# Designing a minibinder against a Nocardia LapA family protein

Target, a LapA family protein from Nocardia (possibly one domain of it): MTWLTGDLVQSIGIALATVIGAVTAWQGRRIAELQRRVAELEEQMADERGKFRSAVRVIRSMRRYIGDLCDAMSRAGLVPPPSPVEIPAELEEEI

Starting binder, the initial reference: MKKKKKKIIKILLELLEELLEKIKIYVKQMKKKLKSIKKTDDDDEALKAIKNALTSGQKNFEKLVSEVLKSFKK

Predicted structure:
Amino acid sequence: MTWLTGDLVQSIGIALATVIGAVTAWQGRRIAELQRRVAELEEQMADERGKFRSAVRVIRSMRRYIGDLCDAMSRAGLVPPPSPVEIPAELEEEI
Amino acid sequence: MKKKKKKIIKILLELLEELLEKIKIYVKQMKKKLKSIKKTDDDDEALKAIKNALTSGQKNFEKLVSEVLKSFKK
Repeated sequence: MTWLTGDLVQSIGIALATVIGAVTAWQGRRIAELQRRVAELEEQMADERGKFRSAVRVIRSMRRYIGDLCDAMSRAGLVPPPSPVEIPAELEEEI
Repeated sequence: MKKKKKKIIKILLELLEELLEKIKIYVKQMKKKLKSIKKTDDDDEALKAIKNALTSGQKNFEKLVSEVLKSFKK
């Protein structure tokens, strides 16, 4: 009886450690895959924000240029065409 | 999520093109008015400089809008 408990306990311990190690490795692979997918989504979101921000900068520059043209026409004694700047409500806070 | 973002981007691009069209109209009208003033003789250098600045400004925005539109097609 006593010799059986010593070897059997060690064998059970090794088996449990092997199972825990396998589960830990599997969870590690899953976590790494999720981190990679999150990084890909973050890169996509950063790229879209960059494109949107570039478009907003061009819009702001065009509005300034139109204003500069109107000012130049007024200084030259010309009546500038109406320059209504209508920003859609969906973009109001962005511009 | 994707539907709302596509709508906002669509509106943004339409605004870009509308503003560019307004710039083209303004530049064209200013050039036309400069031609009707050009009957005075001694201001040729100044009028040429203004005309060149108008053309350069319009061309710069045509290029910028084109680059933004291309970036959204990818």

Every structure and every change in binding below is a prediction, not a measurement.

## Round 1

Binder K33 rests against target M73 and L78, and binder F72 against target K51. Should K33→E with F72→M bind worse than the reference?

Yes, it is predicted to bind worse. E33 keeps only target L78, while M72 just grazes target F52 and A55. Both ends of the interface lose packing, so either mutation could be responsible.

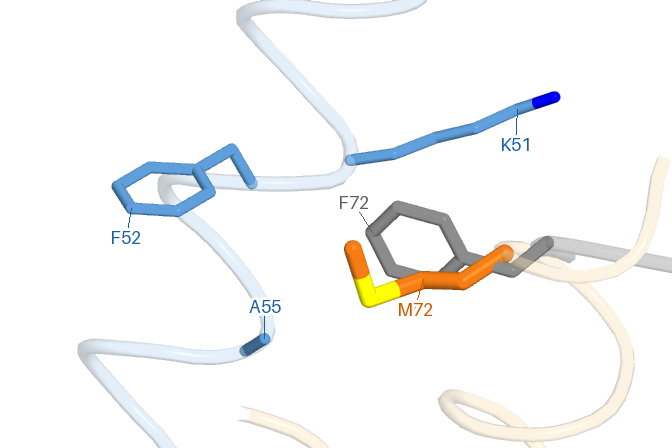
F72→M near target K51, F52 and A55, with the old side chain gray, the new one orange and target residues blue. In every panel, a dashed line is a polar contact in that particular model; the discussion ignores those that don't recur across predictions.

## Round 2

Binder L19, on the first helix, lies against target I59, M62 and R63, and binder K33 against target M73 and L78. Would ordering L19→Q with K33→H give a better binder?

No, a far worse one is expected, with no reliable bound structure. A polar amide in a largely hydrophobic patch is a plausible cause, though H33 is not tested separately.

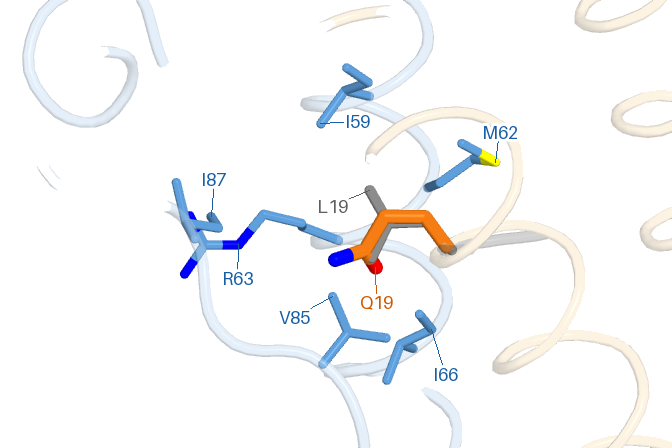
L19→Q among target I59, M62, R63 and V85.

## Round 3

Binder K33 meets target M73 and L78, and binder L64, on the second helix, meets target V58. With K33→R and L64→I, is binding tightened or loosened?

Loosened, by the look of the prediction. I64 still reaches target V58, but R33 loses target M73, as E33 did. Keeping the positive charge does not preserve that packing.

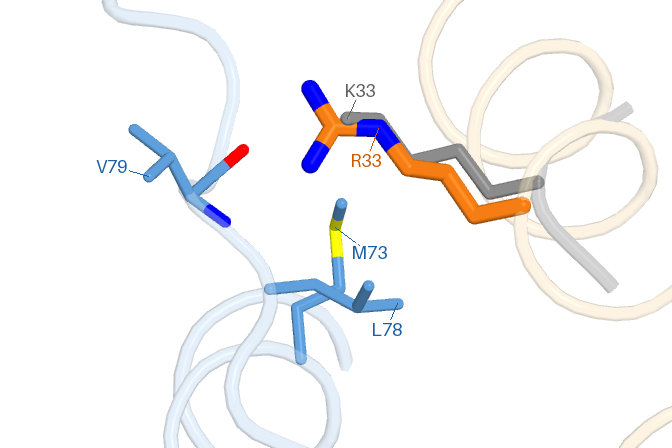
K33→R beside target M73, L78 and V79.

## Round 4

Binder V27 brushes target Y65 and L69, and binder G57 brushes the same tyrosine. Which way does binding move with V27→I and G57→W?

Sharply downward in the prediction, which finds no convincing placement for the binder. Both mutations add bulk near target Y65, so crowding is possible, especially from tryptophan.

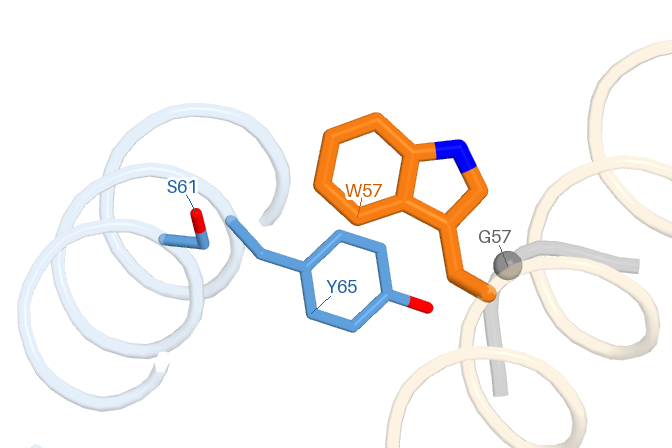
G57→W near target S61 and Y65.

## Round 5

Binder K22 hardly reaches target P84. Binder Y26 sits against target I66, L69, C70 and P81 and hydrogen-bonds to the P81–S83 backbone. Should K22→Y with Y26→L bind worse than the reference?

No, it is predicted to bind better and becomes the reference. Y22 lies against target I66 and P82–P84 and hydrogen-bonds to the P81 backbone, while L26 contacts target I66, L69, M73 and P81. The pair probably works together: tyrosine grips the proline-rich loop from one turn earlier, while leucine covers the hydrophobic helix face.

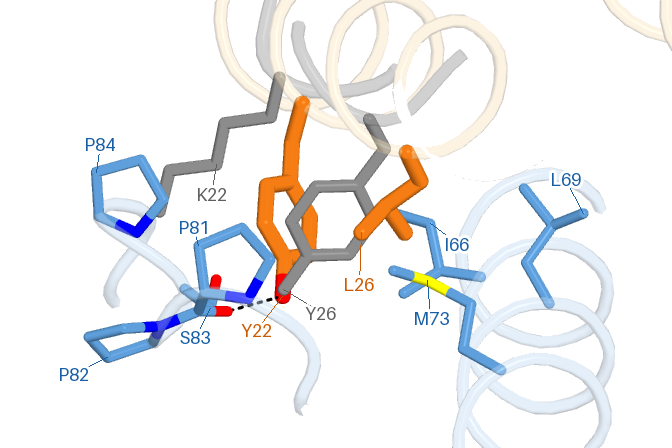
K22→Y and Y26→L among target I66, L69, M73 and P81–P84.

## Round 6

Binder L19 contacts target I59, M62, R63 and V85, while binder I25 skims target P81. Would L19→Q with I25→F make a better binder?

No, a worse one is predicted. F25 settles against target P81. Q19 hydrogen-bonds to the target's I59 backbone but no longer packs against I59 or R63. That bond probably cannot repay the cost of burying a polar group.

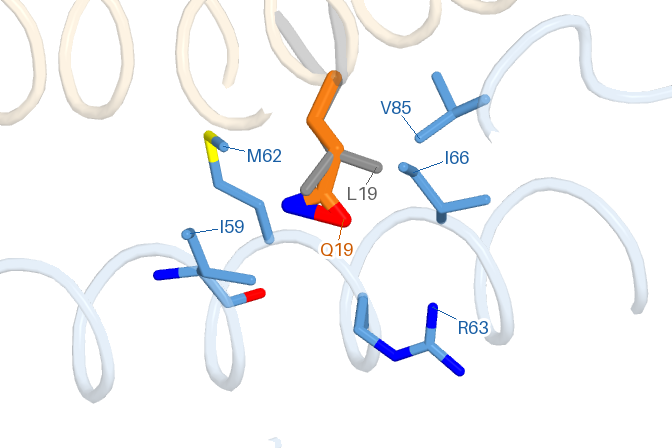
L19→Q surrounded by target I59, M62, R63, I66 and V85.

## Round 7

Binder G57 lightly meets target Y65, and binder F61 nestles against target S61, M62 and Y65. Do G57→N and F61→Y tighten or loosen binding?

Seemingly neither, as modelled, so the reference stays. N57 hydrogen-bonds to target T24 and touches Q27. Y61 adds target V23 and Q27, plus hydrogen bonding to S61. The contacts do not explain why these additions bring no gain.

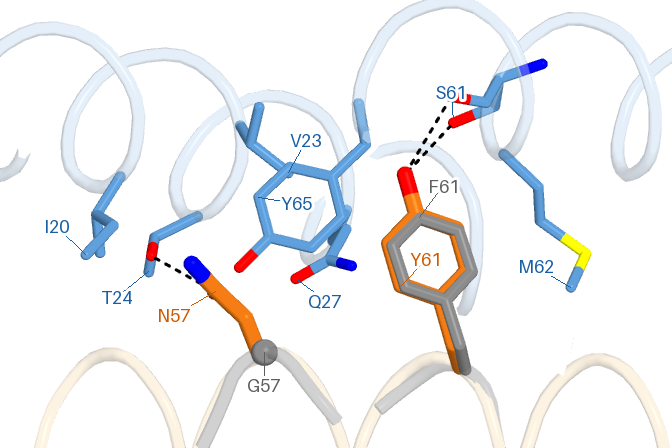
G57→N and F61→Y near target T24, Q27, S61 and Y65, with the old binder overlaid on the new pose.

## Round 8

Binder I11 touches target P88, E90 and L91, and binder L15 touches target I59 and I87. Binder V68 and F72 meet target A55 and K51, respectively. Which way does binding go with I11→V, L15→K, V68→Y and F72→L?

Steeply downward, the prediction says. V11 has no lasting contact, Y68 stays on target A55, and L72 scarcely reaches target K51. K15 trades its hydrophobic partners for a hydrogen bond to the target's E86 backbone. Lost packing probably matters, but no mutation can be singled out.

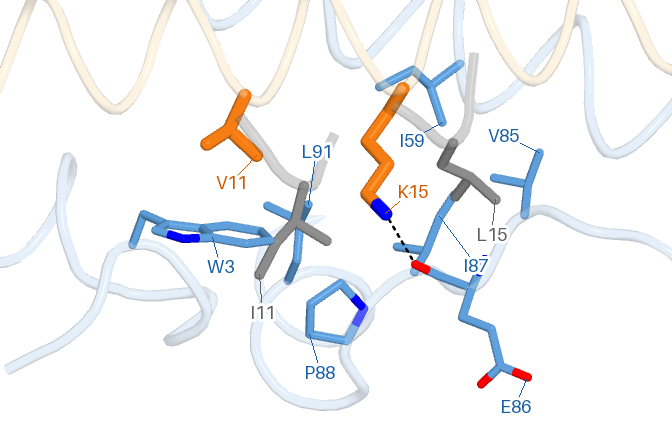
L15→K and I11→V near target I59, E86, I87, P88 and L91.

## Round 9

Binder E18 touches target V85, and binder V27 grazes target Y65 and L69. Binder M30 meets target A72 and M73, and binder S71 packs against target K51, with a backbone hydrogen bond. Should E18→M, V27→Y, M30→L and S71→Q together bind worse than the reference?

Yes, weaker binding is expected. The old contacts all survive and L30 adds target L69, so they leave the decline unexplained.

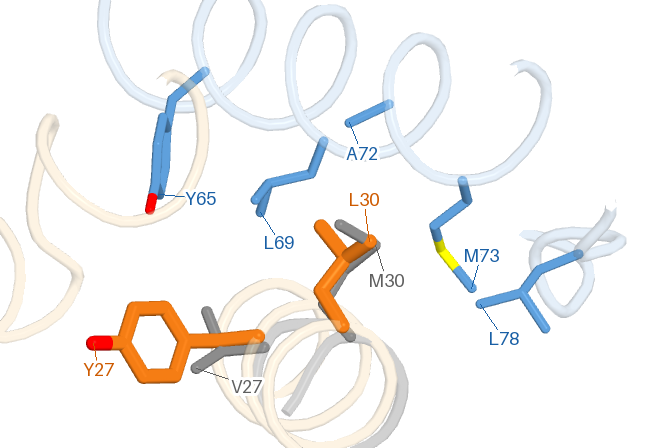
M30→L and V27→Y near target Y65, L69, A72 and M73.

## Round 10

Binder L12 sits among target F52, A55, I59 and L91, and binder E18 touches target V85. Binder L20 and I23 share target M62, with I23 also reaching Y65 and I66. Would ordering L12→M, E18→L, L20→A and I23→M give a better binder?

No, a worse one by prediction. M12 loses target I59, M23 loses target M62, and L18 and A20 only skim their partners. Staying hydrophobic is apparently not enough when the shapes fit less closely.

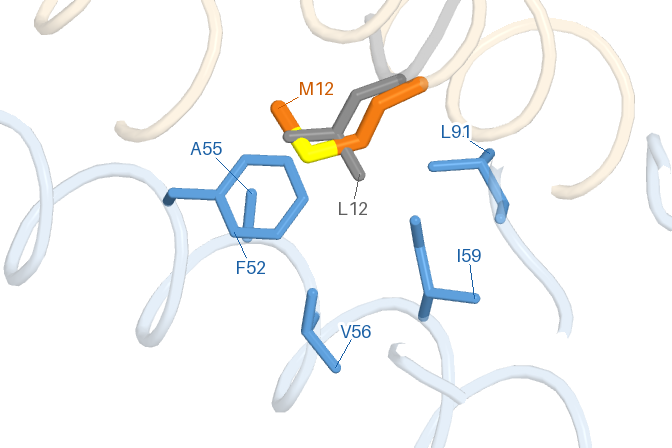
L12→M among target F52, A55, I59 and L91.

## Round 11

Binder M30 rests on target A72 and M73, and binder S71 on target K51. With M30→Y and S71→A, is binding tightened or loosened?

Neither, it seems from the prediction, and the reference stands. Y30 adds target L69, suggesting room for a ring. A71 keeps the hydrogen bond to target K51, which uses the binder's backbone and needs no serine hydroxyl.

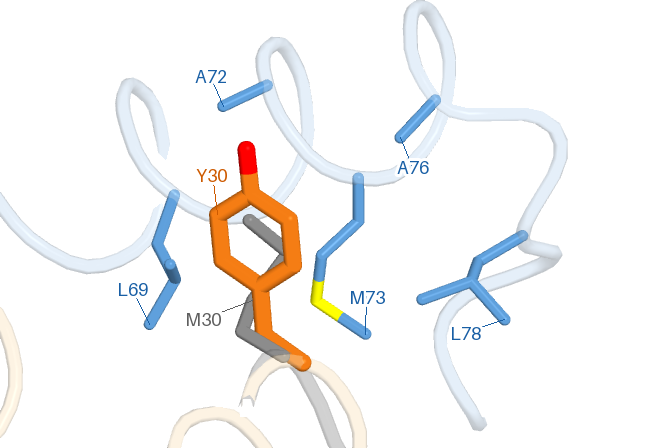
M30→Y beside target L69, A72 and M73.

## Round 12

Binder L12 contacts target F52, A55, I59 and L91, and binder L26 contacts target I66, L69, M73 and P81. Binder Q58 grazes target Y65, and binder S71 meets target K51. Which way does binding shift with L12→K, L26→I, Q58→E and S71→N?

Far downward in the prediction, with no dependable bound structure. A charge in the hydrophobic pocket around position 12 is a likely culprit, though the other mutations may contribute.

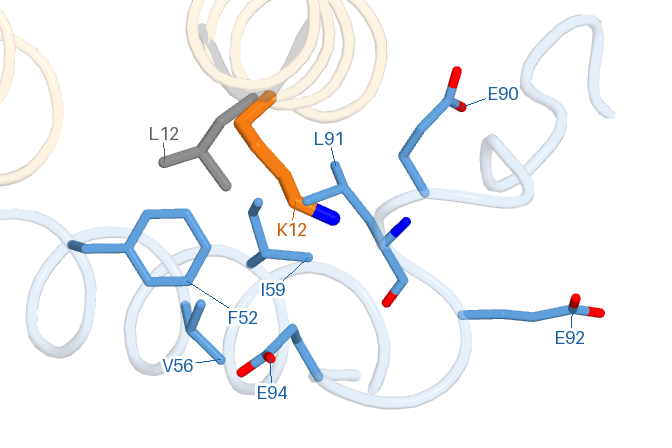
L12→K near target F52, I59 and L91, with the variant overlaid on the reference pose.

## Round 13

Binder I11 lies against target P88, E90 and L91, while binder G57 scarcely meets target Y65. Should I11→K with G57→N bind worse than the reference?

No, it is expected to bind better, and both mutations carry forward. K11 keeps target P88 and E90, where a positive charge should suit the glutamate. N57 hydrogen-bonds to target T24 and Q27. G57→N brought no gain alongside F61→Y, so K11 may matter, but neither is tested alone.

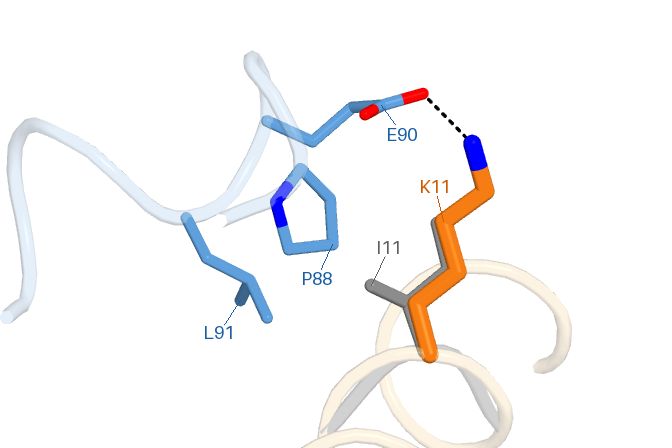
I11→K beside target P88, E90 and L91, with the old binder overlaid on the new pose.

## Round 14

Binder M30 now touches target L16 and M73, binder K33 target L78, and binder A53 target I20. Binder F61 meets target V23, Q27, S61, M62 and Y65. Would M30→I, K33→H, A53→Q and F61→Y make a better binder?

Yes, a better one is predicted, and it becomes the reference. I30 adds target I20 and L69, and H33 adds target L16. Q53 hydrogen-bonds to target T24 and the A25 backbone. Y61 exchanges target V23 and Q27 for I31 and hydrogen-bonds to S61. Engaging the target's N-terminal helix more fully may explain this shared gain.

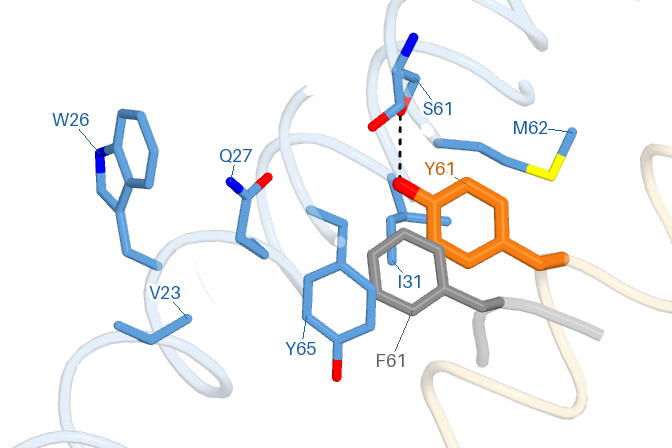
F61→Y among target I31, S61, M62 and Y65.

## Round 15

Binder N60 lies against target I31 and Q35, and binder E67 sits near the like charge of target E42. Do N60→E and E67→K tighten or loosen binding?

They loosen it, judging by the prediction. K67 forms a salt bridge with target E42, and E60 hydrogen-bonds to target Q35. However, binder Q53 loses its hydrogen bonds to target T24 and A25, which may outweigh the local gains.

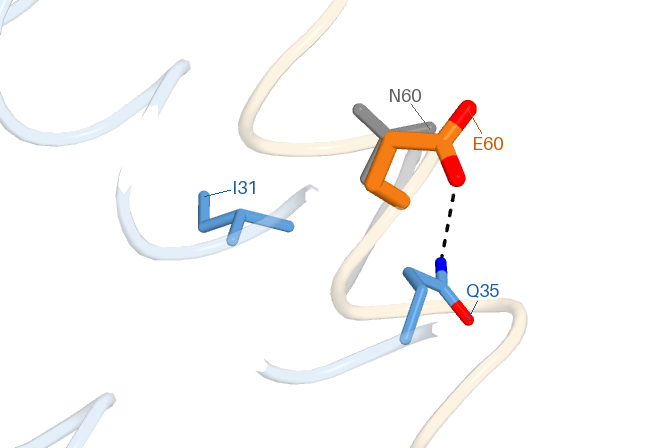
N60→E beside target I31 and Q35.

## Round 16

Binder L19 contacts target I59, M62, R63, I66 and V85, and binder V68 contacts target A55. Which way does binding move with L19→M and V68→I?

No clear change is predicted, so neither is kept. M19 retains all of leucine's partners, and I68 adds target V58. Methionine presumably preserves the nonpolar character that glutamine lacks.

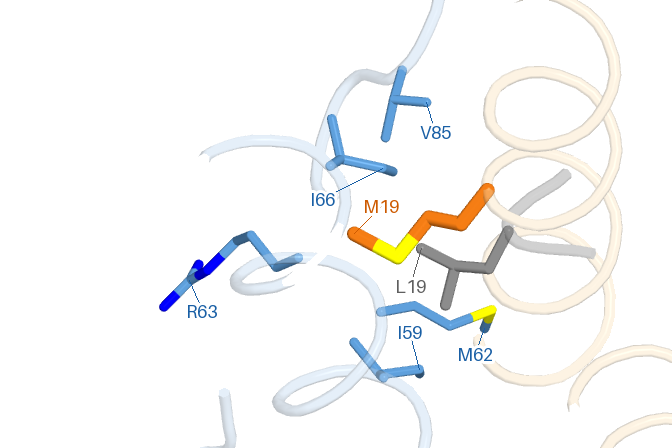
L19→M among target I59, M62, R63, I66 and V85.

## Round 17

Binder I30 touches target L16, I20, L69 and M73, while binder D41 has no persistent target contact. Should I30→L with D41→E bind worse than the reference?

No, it is predicted to bind about equally, and the reference stays. L30 loses only target L16, and E41 remains unengaged. Position 30 seems to tolerate several hydrophobic shapes.

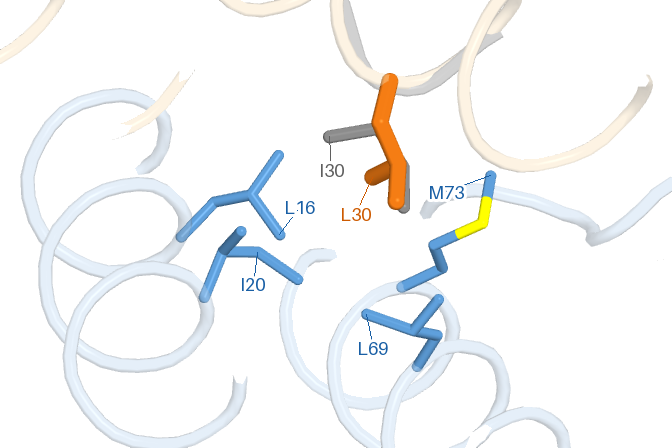
I30→L among target L16, I20, L69 and M73.

## What this target wants

The best design comes from round 14 and is predicted to bind far better than the start. It carries I11→K, K22→Y, Y26→L, M30→I, K33→H, A53→Q, G57→N and F61→Y.

Final binder: MKKKKKKIIKKLLELLEELLEYIKILVKQIKKHLKSIKKTDDDDEALKAIKNQLTSNQKNYEKLVSEVLKSFKK

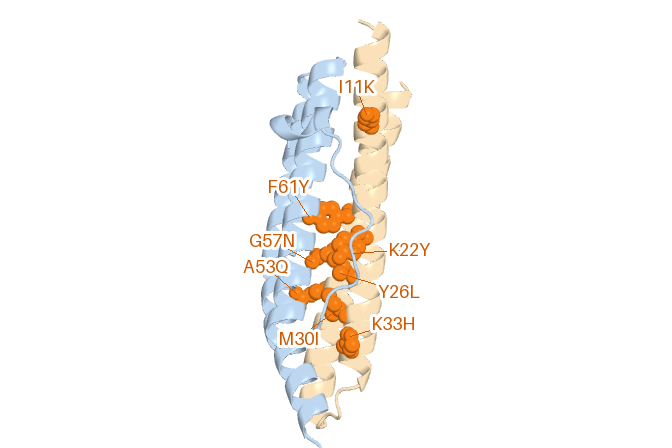
The final complex, with the target pale blue, the binder pale orange and side chains changed from the start as orange spheres.

The predictions favor a hydrophobic stripe of binder L12, L15, L16, L19 and I23 along the target helix from F52 to I66, with methionine tolerated at 19. They favor binder Y22 paired with L26 where that helix meets the proline-rich loop, and a sizeable hydrophobe at 30 near target L69 and M73.

Around this core, they favor binder K11, which forms a salt bridge with target E90 in the final model, and binder H33 against target L16 and L78. On the second helix, amides at 53 and 57 hydrogen-bond to target T24, and tyrosine at 61 to target S61. Each was gained in combination with other mutations.

The predictions argue against polar or charged side chains at binder positions 12, 15 and 19, added bulk at 27 and 57 together, and loss of F72's packing against target K51. They give little reason to add a salt bridge or hydrogen bond at the expense of existing contacts.